Q: The target is an Rha family transcriptional regulator from Hyphomicrobiales: MNMLISTAITMSSREIAELTGKRHPDVKRDIERMLSDLSEDVSKFAHIYLDSMNRDQTEYRLDRDLTETLLLGYSALLRLKVIRRLREMEAALAAPRPMTTAEIVLQNAQALVDFERRQSAVELRVDMIASMTSLTAKPQSTETKSEIKARINKQYGLPAWLVDEVLTSISYRPPVFAMVKNSHENALGSSFADYQIVDITKLFKRFVSECQHATATTATHPGISGRFKLLRRE

The starting binder is a nanobody, numbered sequentially: DVQLVESGGGVVQPGGSLRLSCVASGYVSAIGITGWYRQAPGKEREKVAHIFREGRTEYADSAKGRFTISRDESKNTVYLQMNSLRPEDTAAYYCRAWEVSPDLSYWGQGTLVTVSS

Here is the predicted structure of the unmutated complex.
């Protein structure tokens, strides 16, 4: 079963009012009554918009289920108008319909560009493979995030959260060298990032050189918010 | 009715921090959204941040990364933590609360923030 993060299609109280011809305040009141009956907090669905006089006002945004629930009290004609609009919005986010000839040409042009990029990448990897052995296990010249955290903490005193932040946020961070599959079938994130030791060593040597000590044991860095532990030596 | 009292304004140097407080009293159970607005001299009042009852937050672009809105429900207080303050943050800061249903809002009297060298 594919547990996708839901693409949040919502229908606003203003859109419902427009489609149904009801006044926006009346639609809001209908929504408030429905949410009260469901023991839901109306503020969960509230959003702020600017009206035509540039004033902040509130509206409600409802998912499909709540929109359809609201519509049960509306005439058959009004229900159908809103349901059709919802289905149009959902279809626009789903798989595309059959393409026009122009769209097919564009898709084929993009596919050609993608193949050319893959071909260039494959040529680079073939050169690397000609100089490498099998990658059935983690290469000895690499290290995982856990190994990085242990090594960098021992060498500089930097805490694990900071190591993660540097690997994520610093502009000169190295790319992940490989994703290594976790052998446990039920683990979330069934692979882990593997980095070249040389790249990590260079990264943290530069990072530490850019740090400025605030005390003997704490420092700051322009790219990192707040203070963190940094040992002067060893 | 809901009454809002801001506090925590003052004079601070550039790069400094302030924490604003907005204490609500009266019919506080009706409040669904609380926010901070500011008005610099000669400018229109503008949104800074909102916090919703369920905890969702929204920030103006000028506030993202520097300001944090938070709430202490036991004290009926909403805070604005302002860090890395700049001279352009100089303004009167206003707390605003909405009863989402009915759609009514209330303003505090404001607290002055001055950022100057």

A: All structures and binding effects here are predicted from modelled interfaces, not measured.

Q: Is F52Y with S105Q deleterious to binding?

A: No, it is predicted to be about neutral, so the start remains the reference. In CDR2, Phe52 grazes the target's Ser43 and Ala46, whereas tyrosine rests against its His47. In CDR3, Ser105 has no stable contact, and glutamine only brushes the target's Asp56.

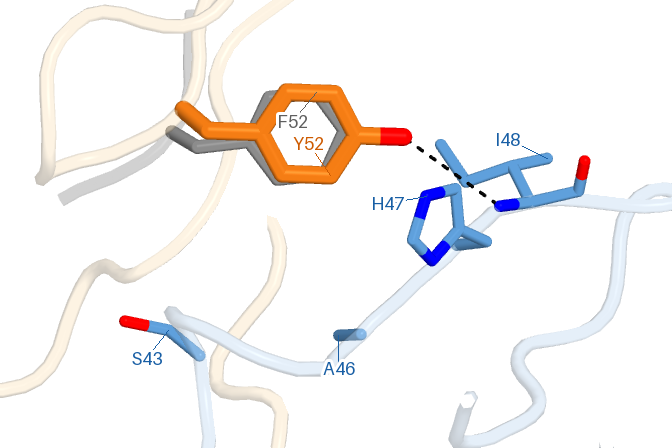
F52Y beside the target's Ser43, Ala46, His47 and Ile48, with the old side chain gray, the new orange and target residues blue. Throughout, dashed lines are the polar contacts of just the one model drawn; the discussion ignores those that don't recur across predictions.

Q: If the binder carried E54H and S105Q, would binding get stronger?

A: No, it is predicted to weaken greatly. CDR2's Glu54 lies against the target's Lys44, and the mutant has no reliable pose. Since S105Q is tolerated alongside F52Y, suspicion falls on histidine, which removes a negative charge near that lysine.

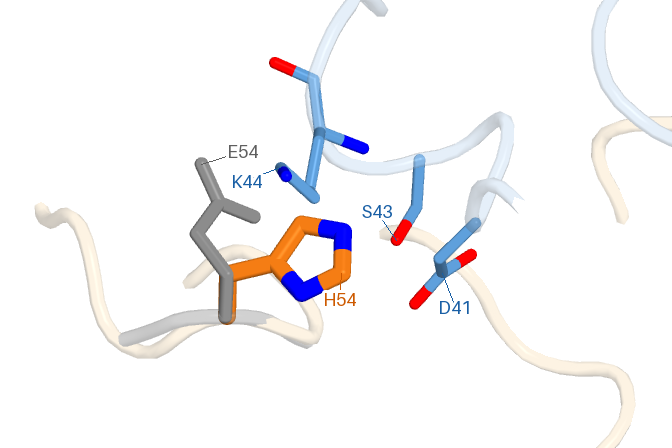
E54H, overlaid on the reference pose, near the target's Asp41, Ser43 and Lys44.

Q: Would the T34M and W98Y mutant bind weaker than the reference, or stronger?

A: Weaker, the predictions say. CDR1's Thr34 makes no lasting contact, while CDR3's Trp98 covers the target's Ile48, Asp56 and Thr58. With no dependable pose for the mutant, neither replacement can be singled out.

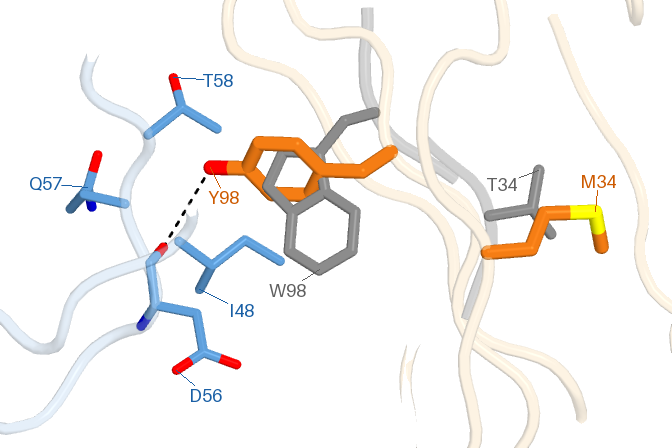
W98Y and T34M with the target's Ile48, Asp56, Gln57 and Thr58.

Q: Tell me if R96N with S101I compromises binding.

A: Yes, severely, in the model. Both sit in CDR3, where Arg96 skims the target's Asp56 and Ser101 hydrogen-bonds to its Glu32. The mutant gives up a positive charge and a hydroxyl, but its placement is too uncertain to show which matters.

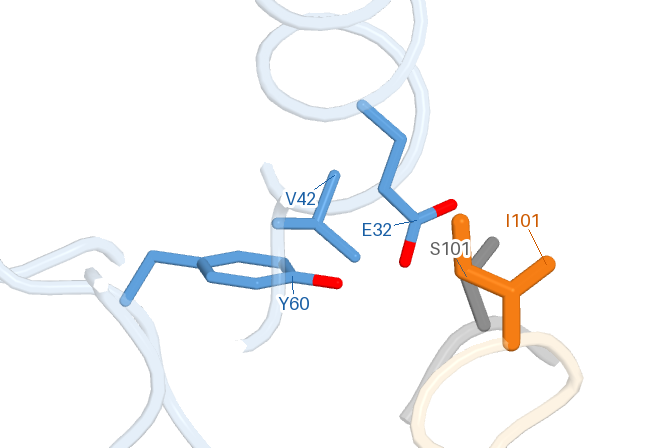
S101I near the target's Glu32, Val42 and Tyr60.

Q: Say whether I33G with V100M raises binding.

A: It doesn't; predicted binding falls sharply, with no convincing pose. CDR1's Ile33 presses on the target's Ile48, and CDR3's Val100 nestles among its Val42, Ser43, Ala46 and Tyr60. Glycine removes a hydrophobic side chain and methionine may be too long; either could be responsible.

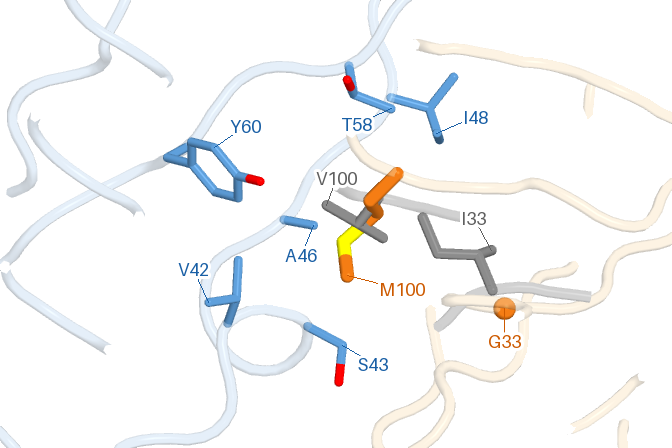
V100M and I33G with the target's Val42, Ala46, Ile48 and Tyr60.

Q: Is E54D with P102I bad news for binding?

A: Yes, predicted binding drops. The shorter Asp54 hardly reaches the target's Lys44, and CDR3 position 102 makes no steady contact either way. The binder's Arg56 gains a hydrogen bond to the target's His47, but its Ser101 leaves the target's Glu32 and its Val100 leaves Ser43. Losing proline may loosen the loop.

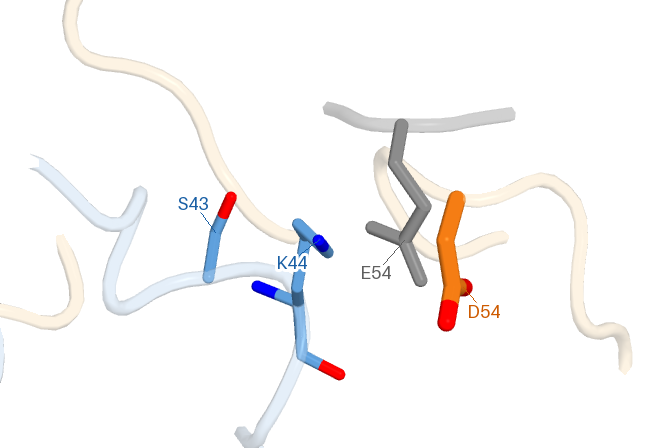
E54D beside the target's Ser43 and Lys44.

Q: Is R53F with R96N deleterious?

A: Yes, the predicted loss is large, and no clear pose emerges. CDR2's Arg53 forms a salt bridge with the target's Asp41, which phenylalanine cannot do. However, R96N appears in both this mutant and an earlier weakened one, so it may contribute.

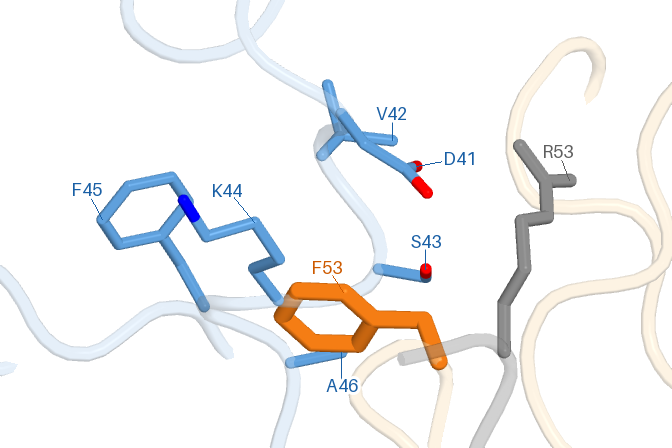
R53F, overlaid on the reference pose, near the target's Asp41, Ser43 and Lys44.

Q: With G32I and W98F, would binding get stronger?

A: Yes, it is predicted to, and this mutant becomes the reference. CDR1's Gly32 scarcely meets the target's Ser43, whereas isoleucine packs against both Val42 and Ser43. Phe98 keeps tryptophan's partners, the target's Ile48, Asp56 and Thr58.

The binder's Glu54 and Val100 gain backbone hydrogen bonds to the target's Ser43 and Lys28, respectively, though Val100 leaves Ser43 and Ala46, and the binder's Arg53 loses its packing on Asp41. Filling the space beside glycine plausibly helps, but the credit belongs to the pair.

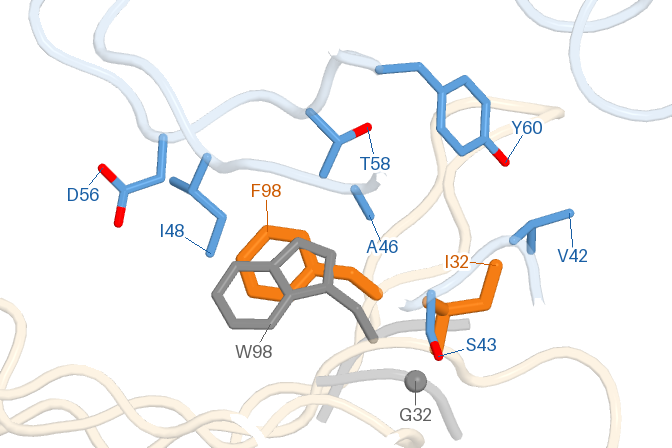
W98F and G32I with the target's Val42, Ser43, Ile48, Asp56 and Thr58.

Q: Would the F98H mutant bind weaker or stronger?

A: Weaker, by prediction. Histidine keeps the target's Thr58 but loses Ile48 and Asp56, and a new salt bridge from the binder's Arg96 to that aspartate does not compensate. The smaller, more polar ring probably covers this patch less well.

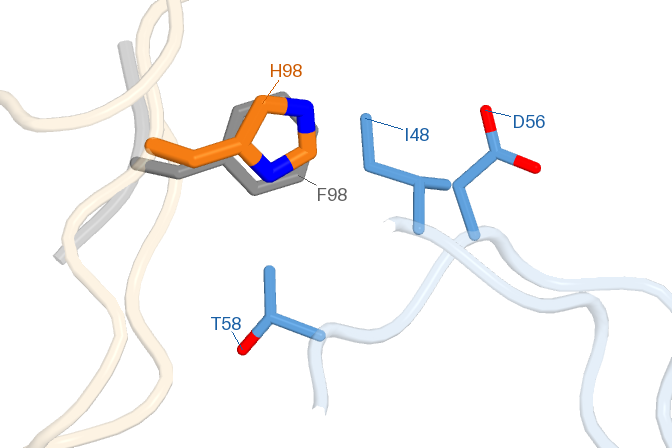
F98H near the target's Ile48, Asp56 and Thr58.

Q: Tell me if R56Y with V100I compromises binding.

A: Yes, heavily, according to the model, which finds no trustworthy pose. CDR2's Arg56 hydrogen-bonds to the backbone of the target's Lys44 and Ala46, an arrangement tyrosine is unlikely to reproduce. Isoleucine might also crowd Val100's seat against the target's Lys28, Thr58 and Tyr60.

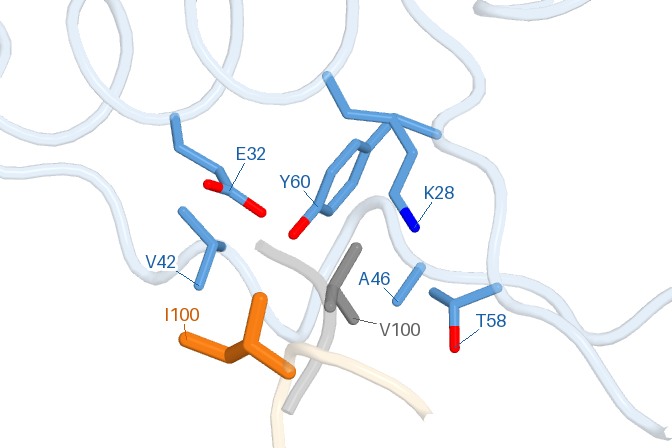
V100I among the target's Lys28, Thr58 and Tyr60.

Q: Say whether R56S raises binding.

A: It doesn't; this replacement alone greatly lowers predicted binding and leaves the pose unresolved. Serine presumably lacks the reach and multiple hydrogen-bond donors with which arginine grips the target's backbone.

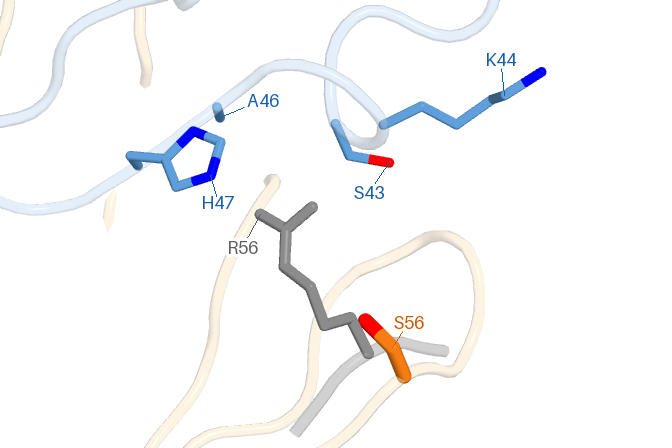
R56S near the target's Ser43, Lys44, Ala46 and His47.

Q: Is I33Y with S101W bad news?

A: Yes, binding is predicted to weaken. Tyr33 keeps the target's Ile48 and adds a hydrogen bond to Thr58, but Trp101 loses serine's hold on Glu32. The binder shifts: its Phe98 leaves the target's Ile48 and Asp56, and its Asp103 approaches the like-charged Glu32. The added bulk of either ring may force this move.

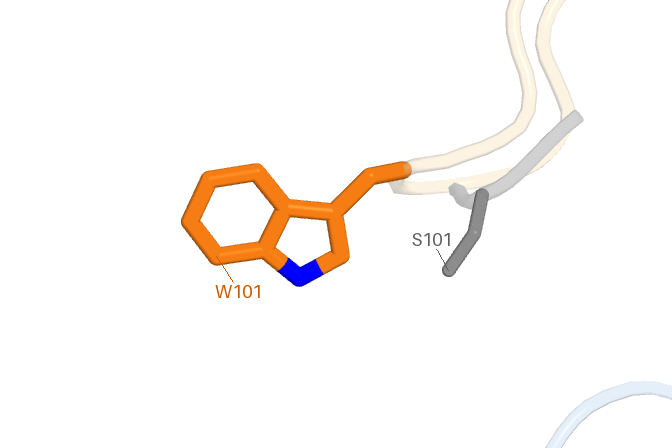
S101W, with the old binder overlaid on the new pose and no target residue near enough to draw.

Q: Is D103N deleterious?

A: No, it is computed to be roughly neutral, and the reference keeps aspartate. CDR3's Asp103 forms a salt bridge with the target's Lys28; asparagine instead hydrogen-bonds to Gln57 and Thr58, while the binder's Arg96 pairs with the target's Asp56. These exchanges seem to balance.

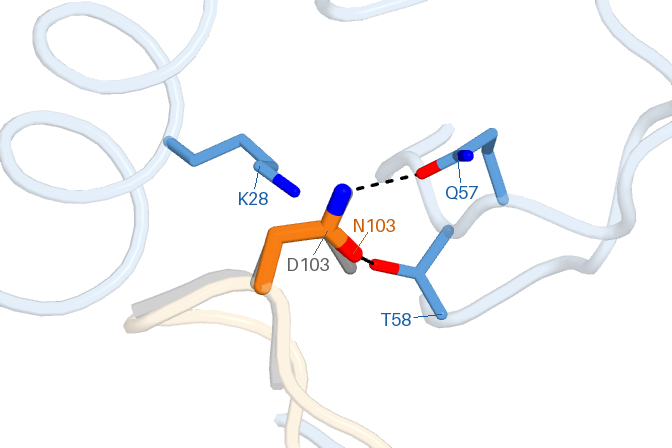
D103N beside the target's Lys28, Gln57 and Thr58.

Q: If the binder carried R56E and D103L, would binding strengthen?

A: No, it is expected to weaken drastically, with no settled pose. Glutamate cannot donate arginine's hydrogen bonds to the target's backbone, and leucine cannot pair with its Lys28. Given R56S, losing the arginine may be explanation enough.

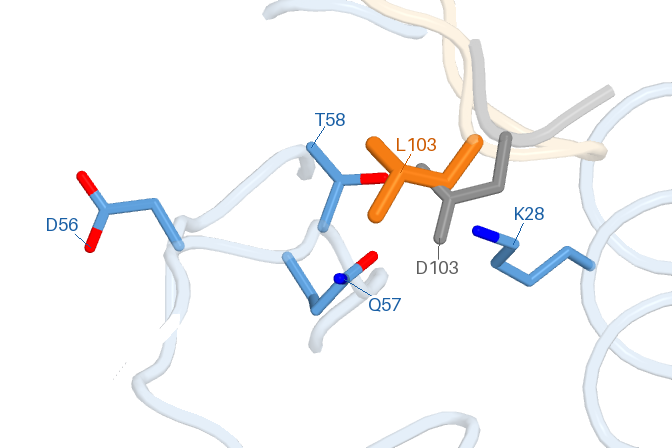
D103L, overlaid on the reference pose, near the target's Lys28, Gln57 and Thr58.

Q: Would the S101V mutant bind weaker or stronger?

A: Stronger, by prediction, and it becomes the reference. Serine's hydrogen bonds to the target's Glu32 give way to valine packing along the helix at Lys28, Arg29 and Glu32. These charged residues have hydrocarbon stems that probably suit a compact nonpolar partner. The similar isoleucine comes only with R96N, so its own effect is unknown.

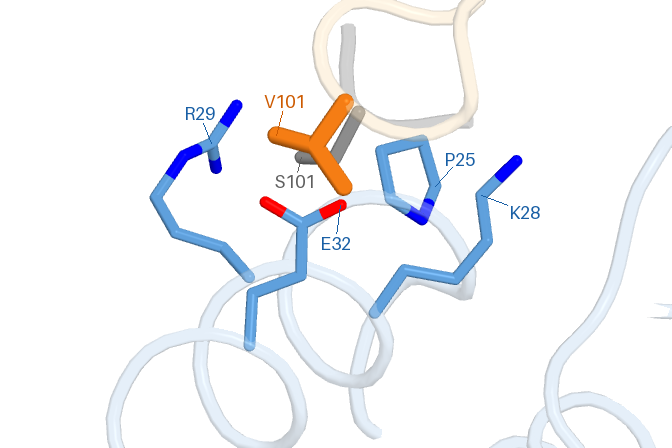
S101V against the target's Lys28, Arg29 and Glu32.

Q: Which design is best overall?

A: The one carrying G32I, W98F and S101V, predicted to bind far better than the start, with a moderately confident interface: DVQLVESGGGVVQPGGSLRLSCVASGYVSAIIITGWYRQAPGKEREKVAHIFREGRTEYADSAKGRFTISRDESKNTVYLQMNSLRPEDTAAYYCRAFEVVPDLSYWGQGTLVTVSS

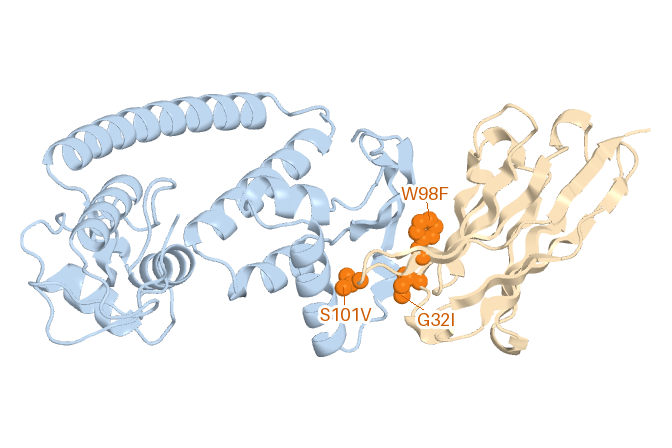
The final complex, target pale blue and binder pale orange, with changed side chains as orange spheres.

Q: What does this target want from a binder?

A: The predictions favor arginine at binder position 56, bonding to the backbone of the target's Ser43, Lys44 and Ala46. They favor phenylalanine at 98 over the target's Ile48, Asp56 and Thr58, and valine at 101 against its helix. Evidence from paired replacements supports Ile32, Ile33 and Val100 for packing, and Arg53 and Glu54 facing the target's Asp41 and Lys44. Position 103 accepts aspartate or asparagine.

They argue against replacing the binder's Arg56 or putting histidine at 98 and, less certainly, against removing Arg96 or placing bulky rings at both 33 and 101.